# A nanobody against a STAS domain-containing protein

An arginine on a beta strand is the landmark of this site, met in the starting model by polar, acidic and aromatic nanobody side chains. It belongs to the target, a STAS domain-containing protein from Nonomuraea, of which the sequence here may be a single domain. All structures are computed, and every effect reported comes from assessing a predicted interface, with nothing measured.

Target sequence: MDALSLRRRRLPGVILVAVGGELDILTAGRFGAFAGRVRRPGQHLVVDLTATTFLSCHGLRALLEVGDDVRRDGGVARLAALPPGPLRLVRLPHADALVPVHATVEDALCAAAARPPVLTDPEPLAQ

Starting nanobody: EVQLVESGGGLVQAGGSLRLSCAASGFISDAGSTYWYRQAPGKEREWVAAIFSGGLTLYADSVKGRFTISRDNSKNTVYLQMNSLKPEDTAVYYCNVLDYVEGGRTAEYWGQGTQVTVSS

Modelled complex:
């Protein structure tokens, strides 16, 4: 049984990586390897966390490390659609100051296309 | 298992229009996103358009302004309206869905493809 699901989509100027399941010490390496394989220098990355059921500190470190790699190569990595538990983990150590967090995948994609200033508190308003 | 069925392909003269449909046979969540790809003979499959759950649409530069993707949730169907068709648009067009299923998993579905042929 695979605790981590990864899928990618190439879009104009941005790579979308959809993450499902658990991102923790057992799976973080797989995520990092996948992200490294699919991303290209100069392109933005949006990590879609809609289906993520668990995020540990090791998983968060992996997200931040990929974010650093993308930034070194001239892009911006953005996290999107974090469920309440994973979102809380990102906010407690103020990791959202290091990588932009968006309430929806669409917000992250729009931000990548426009390259707007990074918000310190991504709006989680539901309609 | 969700099945995607494309329809609406055919032979059309340059400058003409076609509307492709991608109908899903099973449940796709409100969060799912739908993509159109195409593959011309001897070429790599390429992304054409996408529509996301909140209505955001994205297009490849080669089709921007000529193609429009839309969704009718009541019919569980996504459309690709193709106007001002060019011979370069000749390809098999594929529908693809990225969705989220119970248990924290992502799912991917592909249709069988529908042929679009644009004569000069």
């Amino acid at each position: 049984m695979d605790a981590l699901s990864l899928r990618r989509r190439r879009l104009p100027g941005v790579i979308l990586v959809a993450v499902g399941g658990e991102l923790d010490i057992l799976t973080a390496g797989r995520f990092g390897a996948f992200a490294g394989r699919v991303r290209r220098p100069g392109q933005h990355l949006v990590v879609d966390l809609t289906a993520t059921t668990f995020l540990s500190c090791h998983g968060l470190r992996a997200l931040l490390e990929v974010g650093d790699d993308v930034r070194r190569d001239g892009g911006v990595a953005r996290l999107a659609a974090l469920p309440p538990g994973p979102l809380r983990l990102v906010r407690l150590p103020h990791a959202d100051a290091l990588v932009p967090v968006h309430a929806t995948v669409e917000d992250a994609l729009c931000a990548a296309a426009a390259r707007p200033p990074v918000l310190t508190d991504p709006e989680p308003l539901a309609q | 298992e969700v099945q995607l069925v494309e329809s609406g392909g055919g032979l059309v003269q340059a400058g003409g229009s076609l509307r492709l449909s991608c109908a899903a046979s099973g449940f796709i969540s409100d969060a799912g996103s739908t993509y159109w790809y195409r593959q011309a003979p001897g070429k790599e499959r390429e992304w054409v358009a996408a529509i996301f759950s909140g209505g955001l649409t994205l297009y490849a530069d080669s089709v921007k302004g000529r193609f429009t993707i839309s969704r009718d949730n009541s019919k569980n169907t996504v459309y690709l309206q193709m106007n001002s068709l060019k011979p370069e648009d000749t390809a098999v067009y594929y529908c693809n869905v990225l969705d989220y299923v119970e248990g924290g998993r992502t799912a991917e579905y592909w249709g069988q493809g529908t042929q679009v042929t644009v004569s000069s």

Residues are numbered sequentially along each chain, without an antibody numbering scheme. The site includes strands bearing target R7, R9 and A18, neighboring loops, and a helix bearing target E106, L109 and C110. The nanobody's CDR3 loop lies over the strands, and its CDR2 loop meets the helix.

Each trial makes one mutation in the incumbent, the best design so far, and is compared with it. Target residues are marked as such, and all others belong to the nanobody.

## The strands and the helix

Trial 1. What does L98R, in CDR3, do to the starting design?

Prediction: The variant is predicted to bind far worse. L98 rests against target R7, R9 and A18, where leucine can cover the hydrocarbon stems of the arginines. With R98 the model finds no reliable placement, so the new contacts are unknown. Repulsion from the target's positive charges is a likely cause.

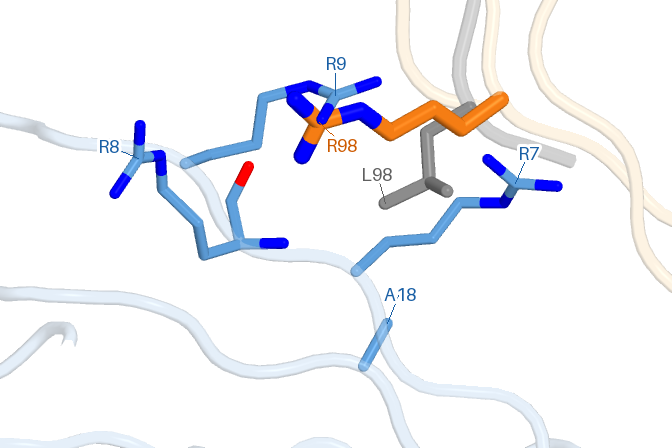
L98R laid onto the earlier pose near target R7, R9 and A18, with the old side chain gray, the new one orange and target residues blue. These views use one predicted model apiece and draw its polar contacts as dashes; the description keeps to bonds found in a majority of the models.

Trial 2. How does F52K, in CDR2, fare?

Prediction: It comes out far behind in the prediction. The F52 ring lies against target V105, E106 and L109, while the lysine variant yields no trustworthy complex. Lysine might in principle pair with the glutamate, but it probably cannot replace a broad nonpolar face on this helix.

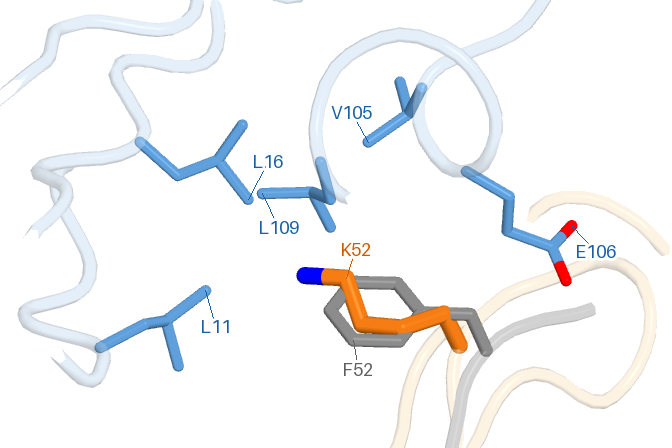
F52K laid onto the earlier pose, with target V105, E106 and L109.

Trial 3. What follows from G55Y, further along CDR2?

Prediction: Binding is predicted to be much weaker. G55, like its neighbor G54, hydrogen bonds through its backbone to target E106. The tyrosine variant cannot be placed with confidence. Glycine permits turns that other residues resist, so the ring may distort the loop or simply lack room.

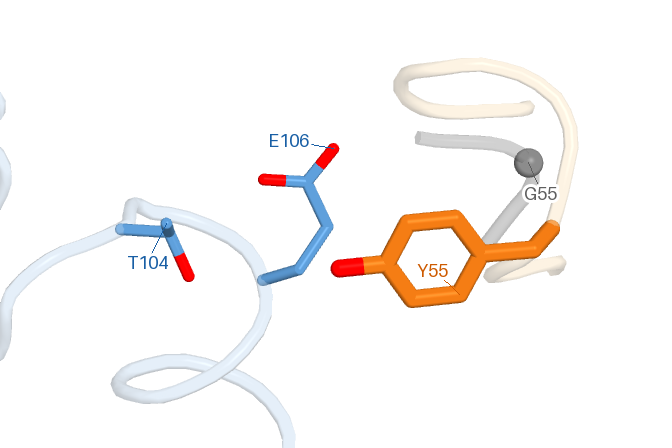
G55Y with target T104 and E106.

Trial 4. What is the effect of G104P in CDR3?

Prediction: This design is predicted to bind far worse. G104 forms a main-chain hydrogen bond with the backbone of target G21, and no dependable binding arrangement emerges with proline. Proline has no amide hydrogen and restricts the backbone, either of which could spoil the pairing.

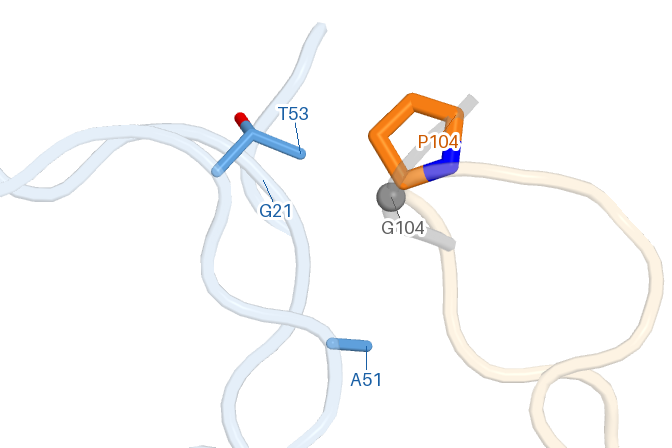
G104P with target G21, A51 and T53.

Trial 5. Where does L56Q, in CDR2, leave the design?

Prediction: Far behind the incumbent in the prediction. L56 touches target E106, L109 and C110 and hydrogen bonds to the glutamate through its backbone. Q56 retains only a contact with target E106, and G54 loses its hydrogen bond too. Y37 gains a bond to the backbone of target R10 and L58 reaches target L109, but these apparently do not compensate for a polar amide on a greasy patch.

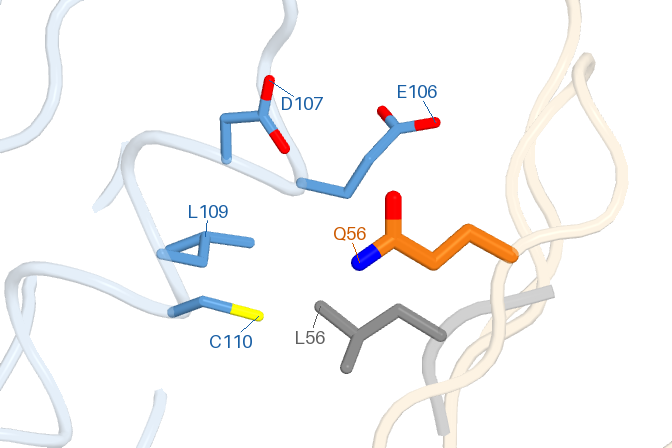
L56Q with target E106, L109 and C110.

## CDR3 and its surroundings

Trial 6. How does G103N, in CDR3, compare?

Prediction: The variant is predicted to bind more weakly. G103 only grazes target T53, and N103 makes no consistent contact. So small a change in contacts does not explain the result, although the loop may benefit from glycine's flexibility.

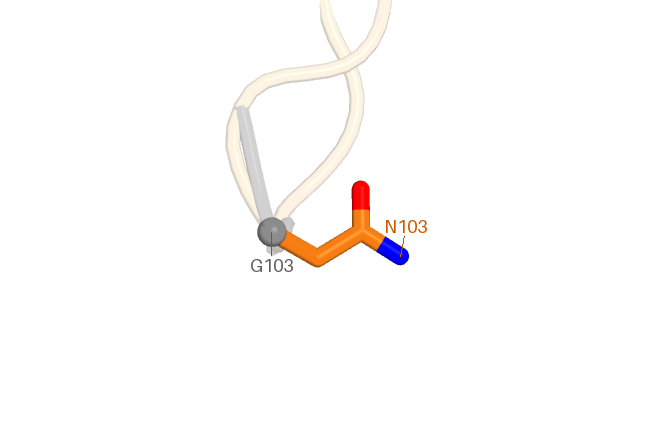
G103N, with no target residue close enough to be drawn.

Trial 7. What happens with E108D, near the end of CDR3?

Prediction: It is predicted to bind more tightly. Both acids lie against target R7 and form salt bridges with target R7 and R9, so the contacts alone do not account for the gain. Aspartate is one methylene shorter and may hold the same charge in place with less freedom to move. E108D is carried forward into the incumbent.

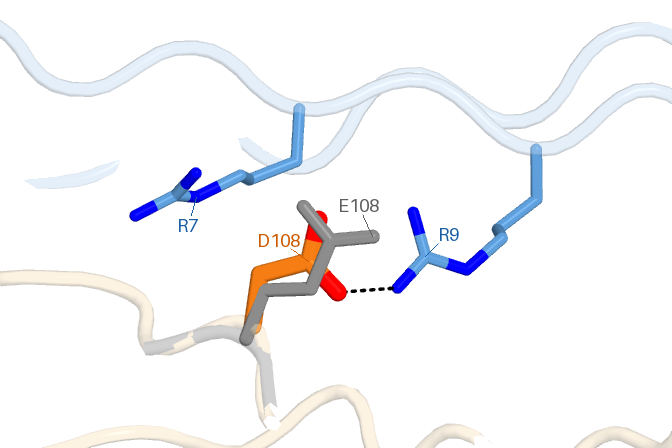
E108D with target R7 and R9.

Trial 8. What does N96Q, at the base of CDR3, bring?

Prediction: The design comes out behind in the prediction. Glutamine keeps asparagine's hydrogen bond to target R9, and T106 gains a contact with target R7. No lost interaction explains the decline, but the longer side chain may fit less comfortably beside the arginine.

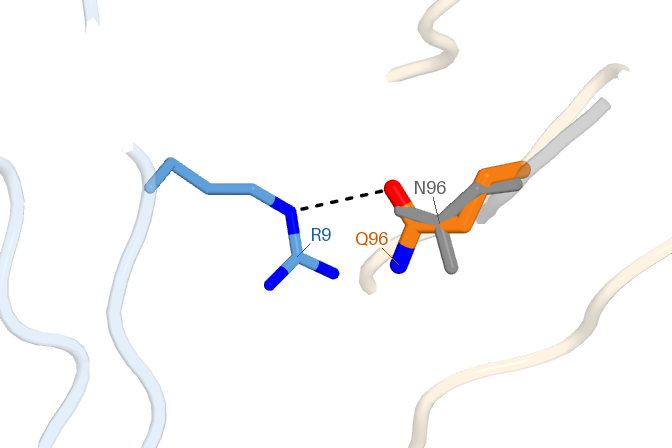
N96Q with target R9.

Trial 9. What is the result of D108F in CDR3?

Prediction: Much weaker binding is predicted. Phenylalanine touches target R7 and R9 but cannot form the aspartate's salt bridges. Y37 picks up contact and a hydrogen bond with target R9, while L98 loses touch with target R7, R9 and A18. The ring seems both to remove a useful charge and to disturb neighboring packing.

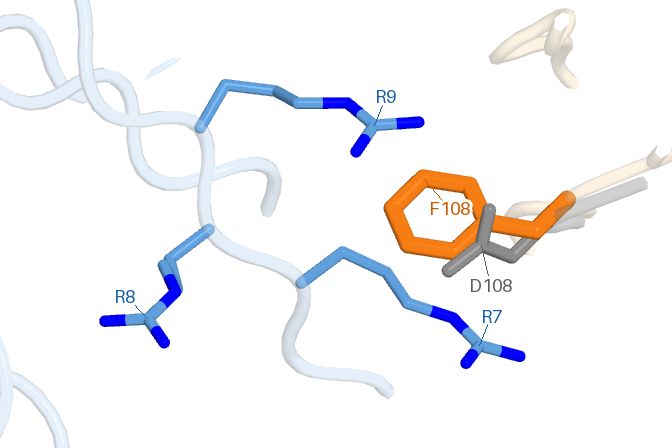
D108F with target R7, R8 and R9.

## Along CDR2

Trial 10. How does the design respond to L56F?

Prediction: It is predicted to bind worse. Phenylalanine reaches the same target residues as leucine, E106, L109 and C110, so the contacts offer no direct explanation. Together with the larger loss for glutamine, this suggests that nonpolar character matters here and that leucine's shape fits better than a flat ring.

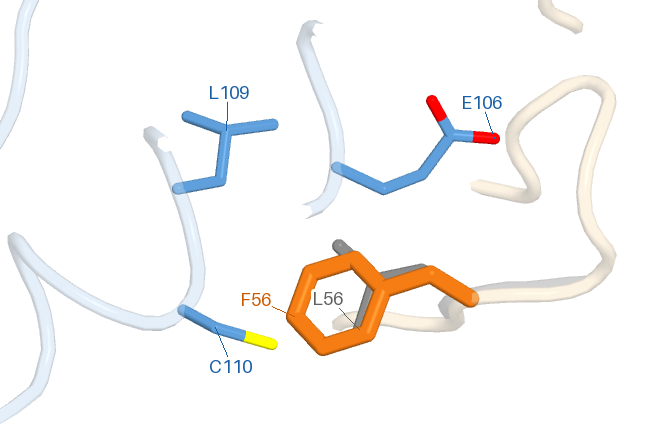
L56F with target E106, L109 and C110.

Trial 11. What comes of L58T?

Prediction: The variant falls behind in the prediction. Leucine and threonine both merely brush target L11. Over in CDR3, T106 loses its backbone hydrogen bond to target S5. That could reflect a small shift of the whole nanobody, though the local contacts leave the cause unclear.

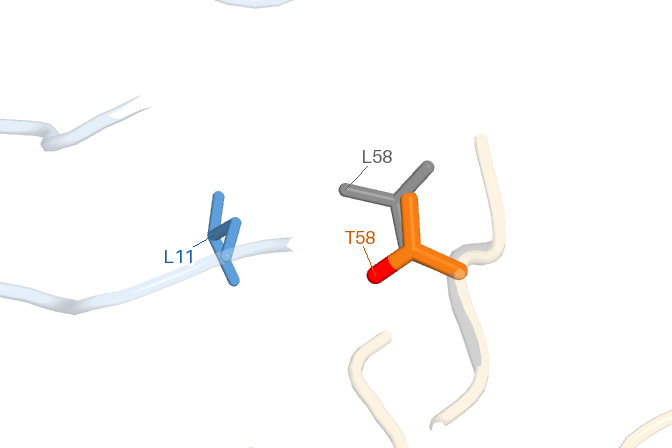
L58T with target L11.

## Across the strand face

Trial 12. What does Y35N, in CDR1, do?

Prediction: This variant is predicted to bind far more weakly. The tyrosine ring lies against target R9, which the short asparagine hardly reaches. L98 also loses contact with target R7 and A18, and Y100 with target A51. Aromatic rings pair well with arginine, and this one may also support the seating of CDR3.

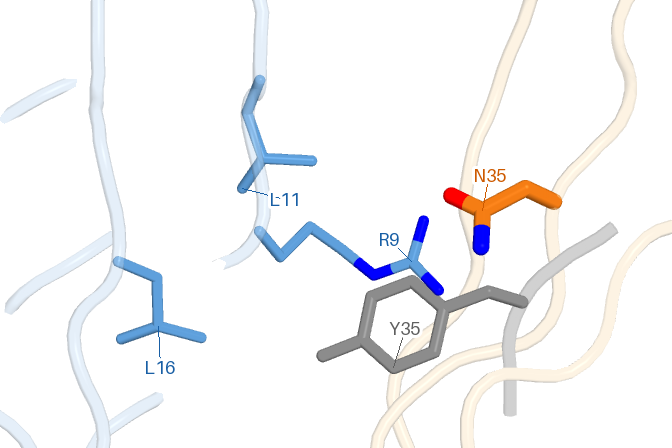
Y35N with target R9, L11 and L16.

Trial 13. How does N96E, in CDR3, turn out?

Prediction: It comes out far behind in the prediction. E96 touches target R9 and replaces asparagine's hydrogen bond with a salt bridge, yet L98 loses its contacts with target R7, R9 and A18. Both longer residues tried here do worse, which suggests that length matters. Glutamate may also compete with D108 for the arginine, so an added salt bridge need not improve the interface.

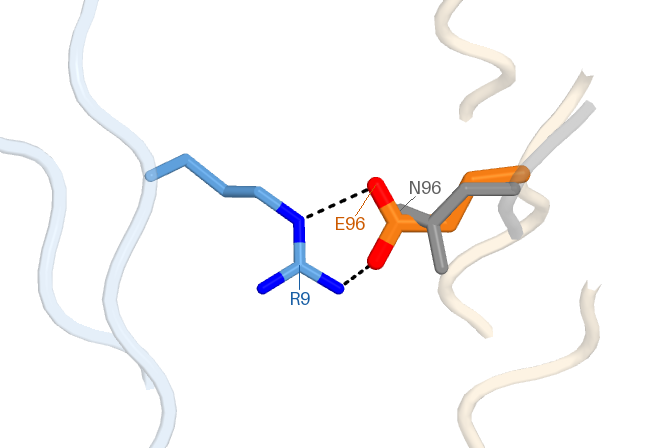
N96E with target R9.

Trial 14. What is the effect of T106V in CDR3?

Prediction: The design is predicted to bind better. T106 hydrogen bonds to target S5 and R7 through both side chain and backbone, and touches target A18. Valine swaps the hydroxyl for a methyl, retains only the backbone bond to target S5, and nestles against target R7 and A18, while L98 loses contact with target R7. Nonpolar packing appears to be worth more here than the lost hydrogen bonds. T106V joins E108D in the incumbent.

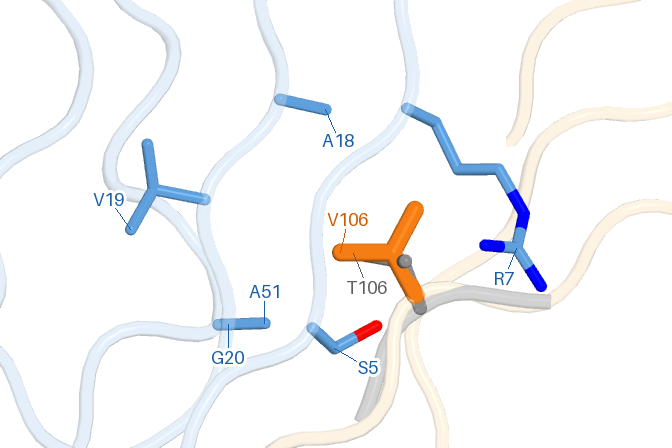
T106V with target S5, R7 and A18.

Trial 15. What happens with V106I at the same position?

Prediction: It is predicted to bind about as well as the incumbent. Isoleucine keeps valine's contacts and extends to lie against target S5, V19 and G20, but L98 loses target A18. The gain and the loss may cancel, as though the two side chains share limited space. Valine stays.

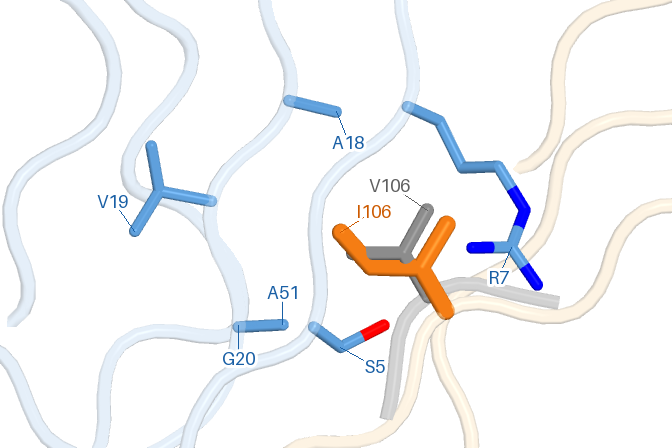
V106I with target S5, R7, A18, V19 and G20.

## The CDR2 side of the interface

Trial 16. How does Y59I, at the end of CDR2, compare?

Prediction: The two designs come out roughly level in the prediction. Y59 only skims target P12, and I59 has no persistent contact. The position probably contributes little, and the incumbent keeps its tyrosine.

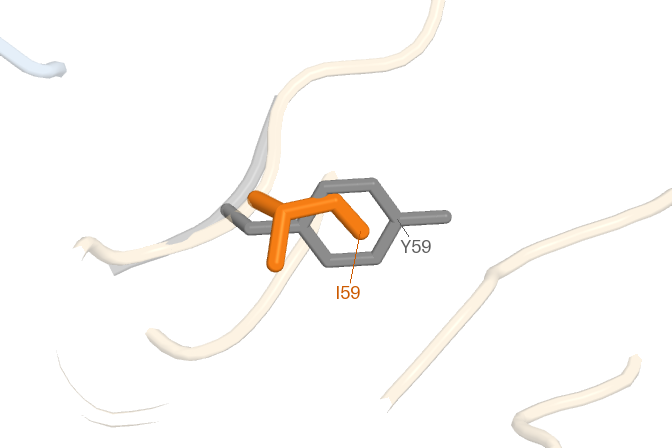
Y59I, with no target residue near enough to be shown.

Trial 17. What does F52R, in CDR2, do to the incumbent?

Prediction: The variant is predicted to bind far worse. In the incumbent, F52 rests on target E106 and L109, whereas the arginine variant gives no credible docked structure. As with lysine, a flexible positive side chain seems a poor substitute for the ring, despite the nearby glutamate.

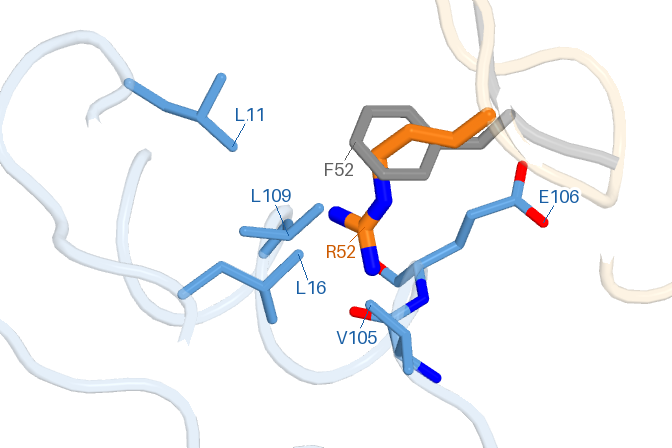
F52R laid onto the earlier pose, with target V105, E106 and L109.

## What this target wants from a binder

The best design carries E108D and T106V. It is predicted to bind far better than the starting nanobody, and its interface is modelled with confidence.

Final nanobody: EVQLVESGGGLVQAGGSLRLSCAASGFISDAGSTYWYRQAPGKEREWVAAIFSGGLTLYADSVKGRFTISRDNSKNTVYLQMNSLKPEDTAVYYCNVLDYVEGGRVADYWGQGTQVTVSS

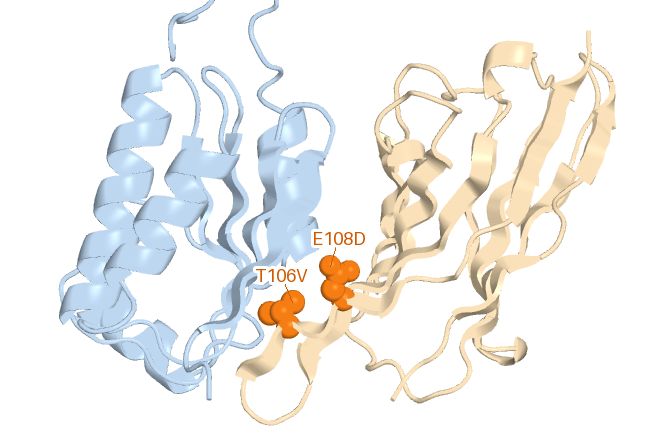
The whole final complex, with the target pale blue, the nanobody pale orange and the side chains changed at 106 and 108 as orange spheres.

Around target R7 and R9, the predictions favor a short acid at nanobody position 108, a short neutral amide at 96, an aromatic ring at 35 and leucine at 98. At 106, beside target A18, they favor a branched nonpolar residue, with valine and isoleucine about equal.

On the target helix, they favor phenylalanine at nanobody position 52 and leucine at 56, with G54 and G55 offering their backbones to target E106. Glycine is also preferred at 103 and 104, and leucine at 58, over the substitutes tried. W47 against target L11 and P12, and Y100 against target D48, T50 and A51, complete the modelled interface, but neither is tested by mutation.

The predictions disfavor positive charge at nanobody positions 52 and 98, a polar residue or a ring at 56, longer side chains at 96, proline at 104, bulk at 55, and removal of the acid at 108 or the ring at 35. Extra contacts alone are a poor guide, especially when they come at the expense of a neighbor's packing.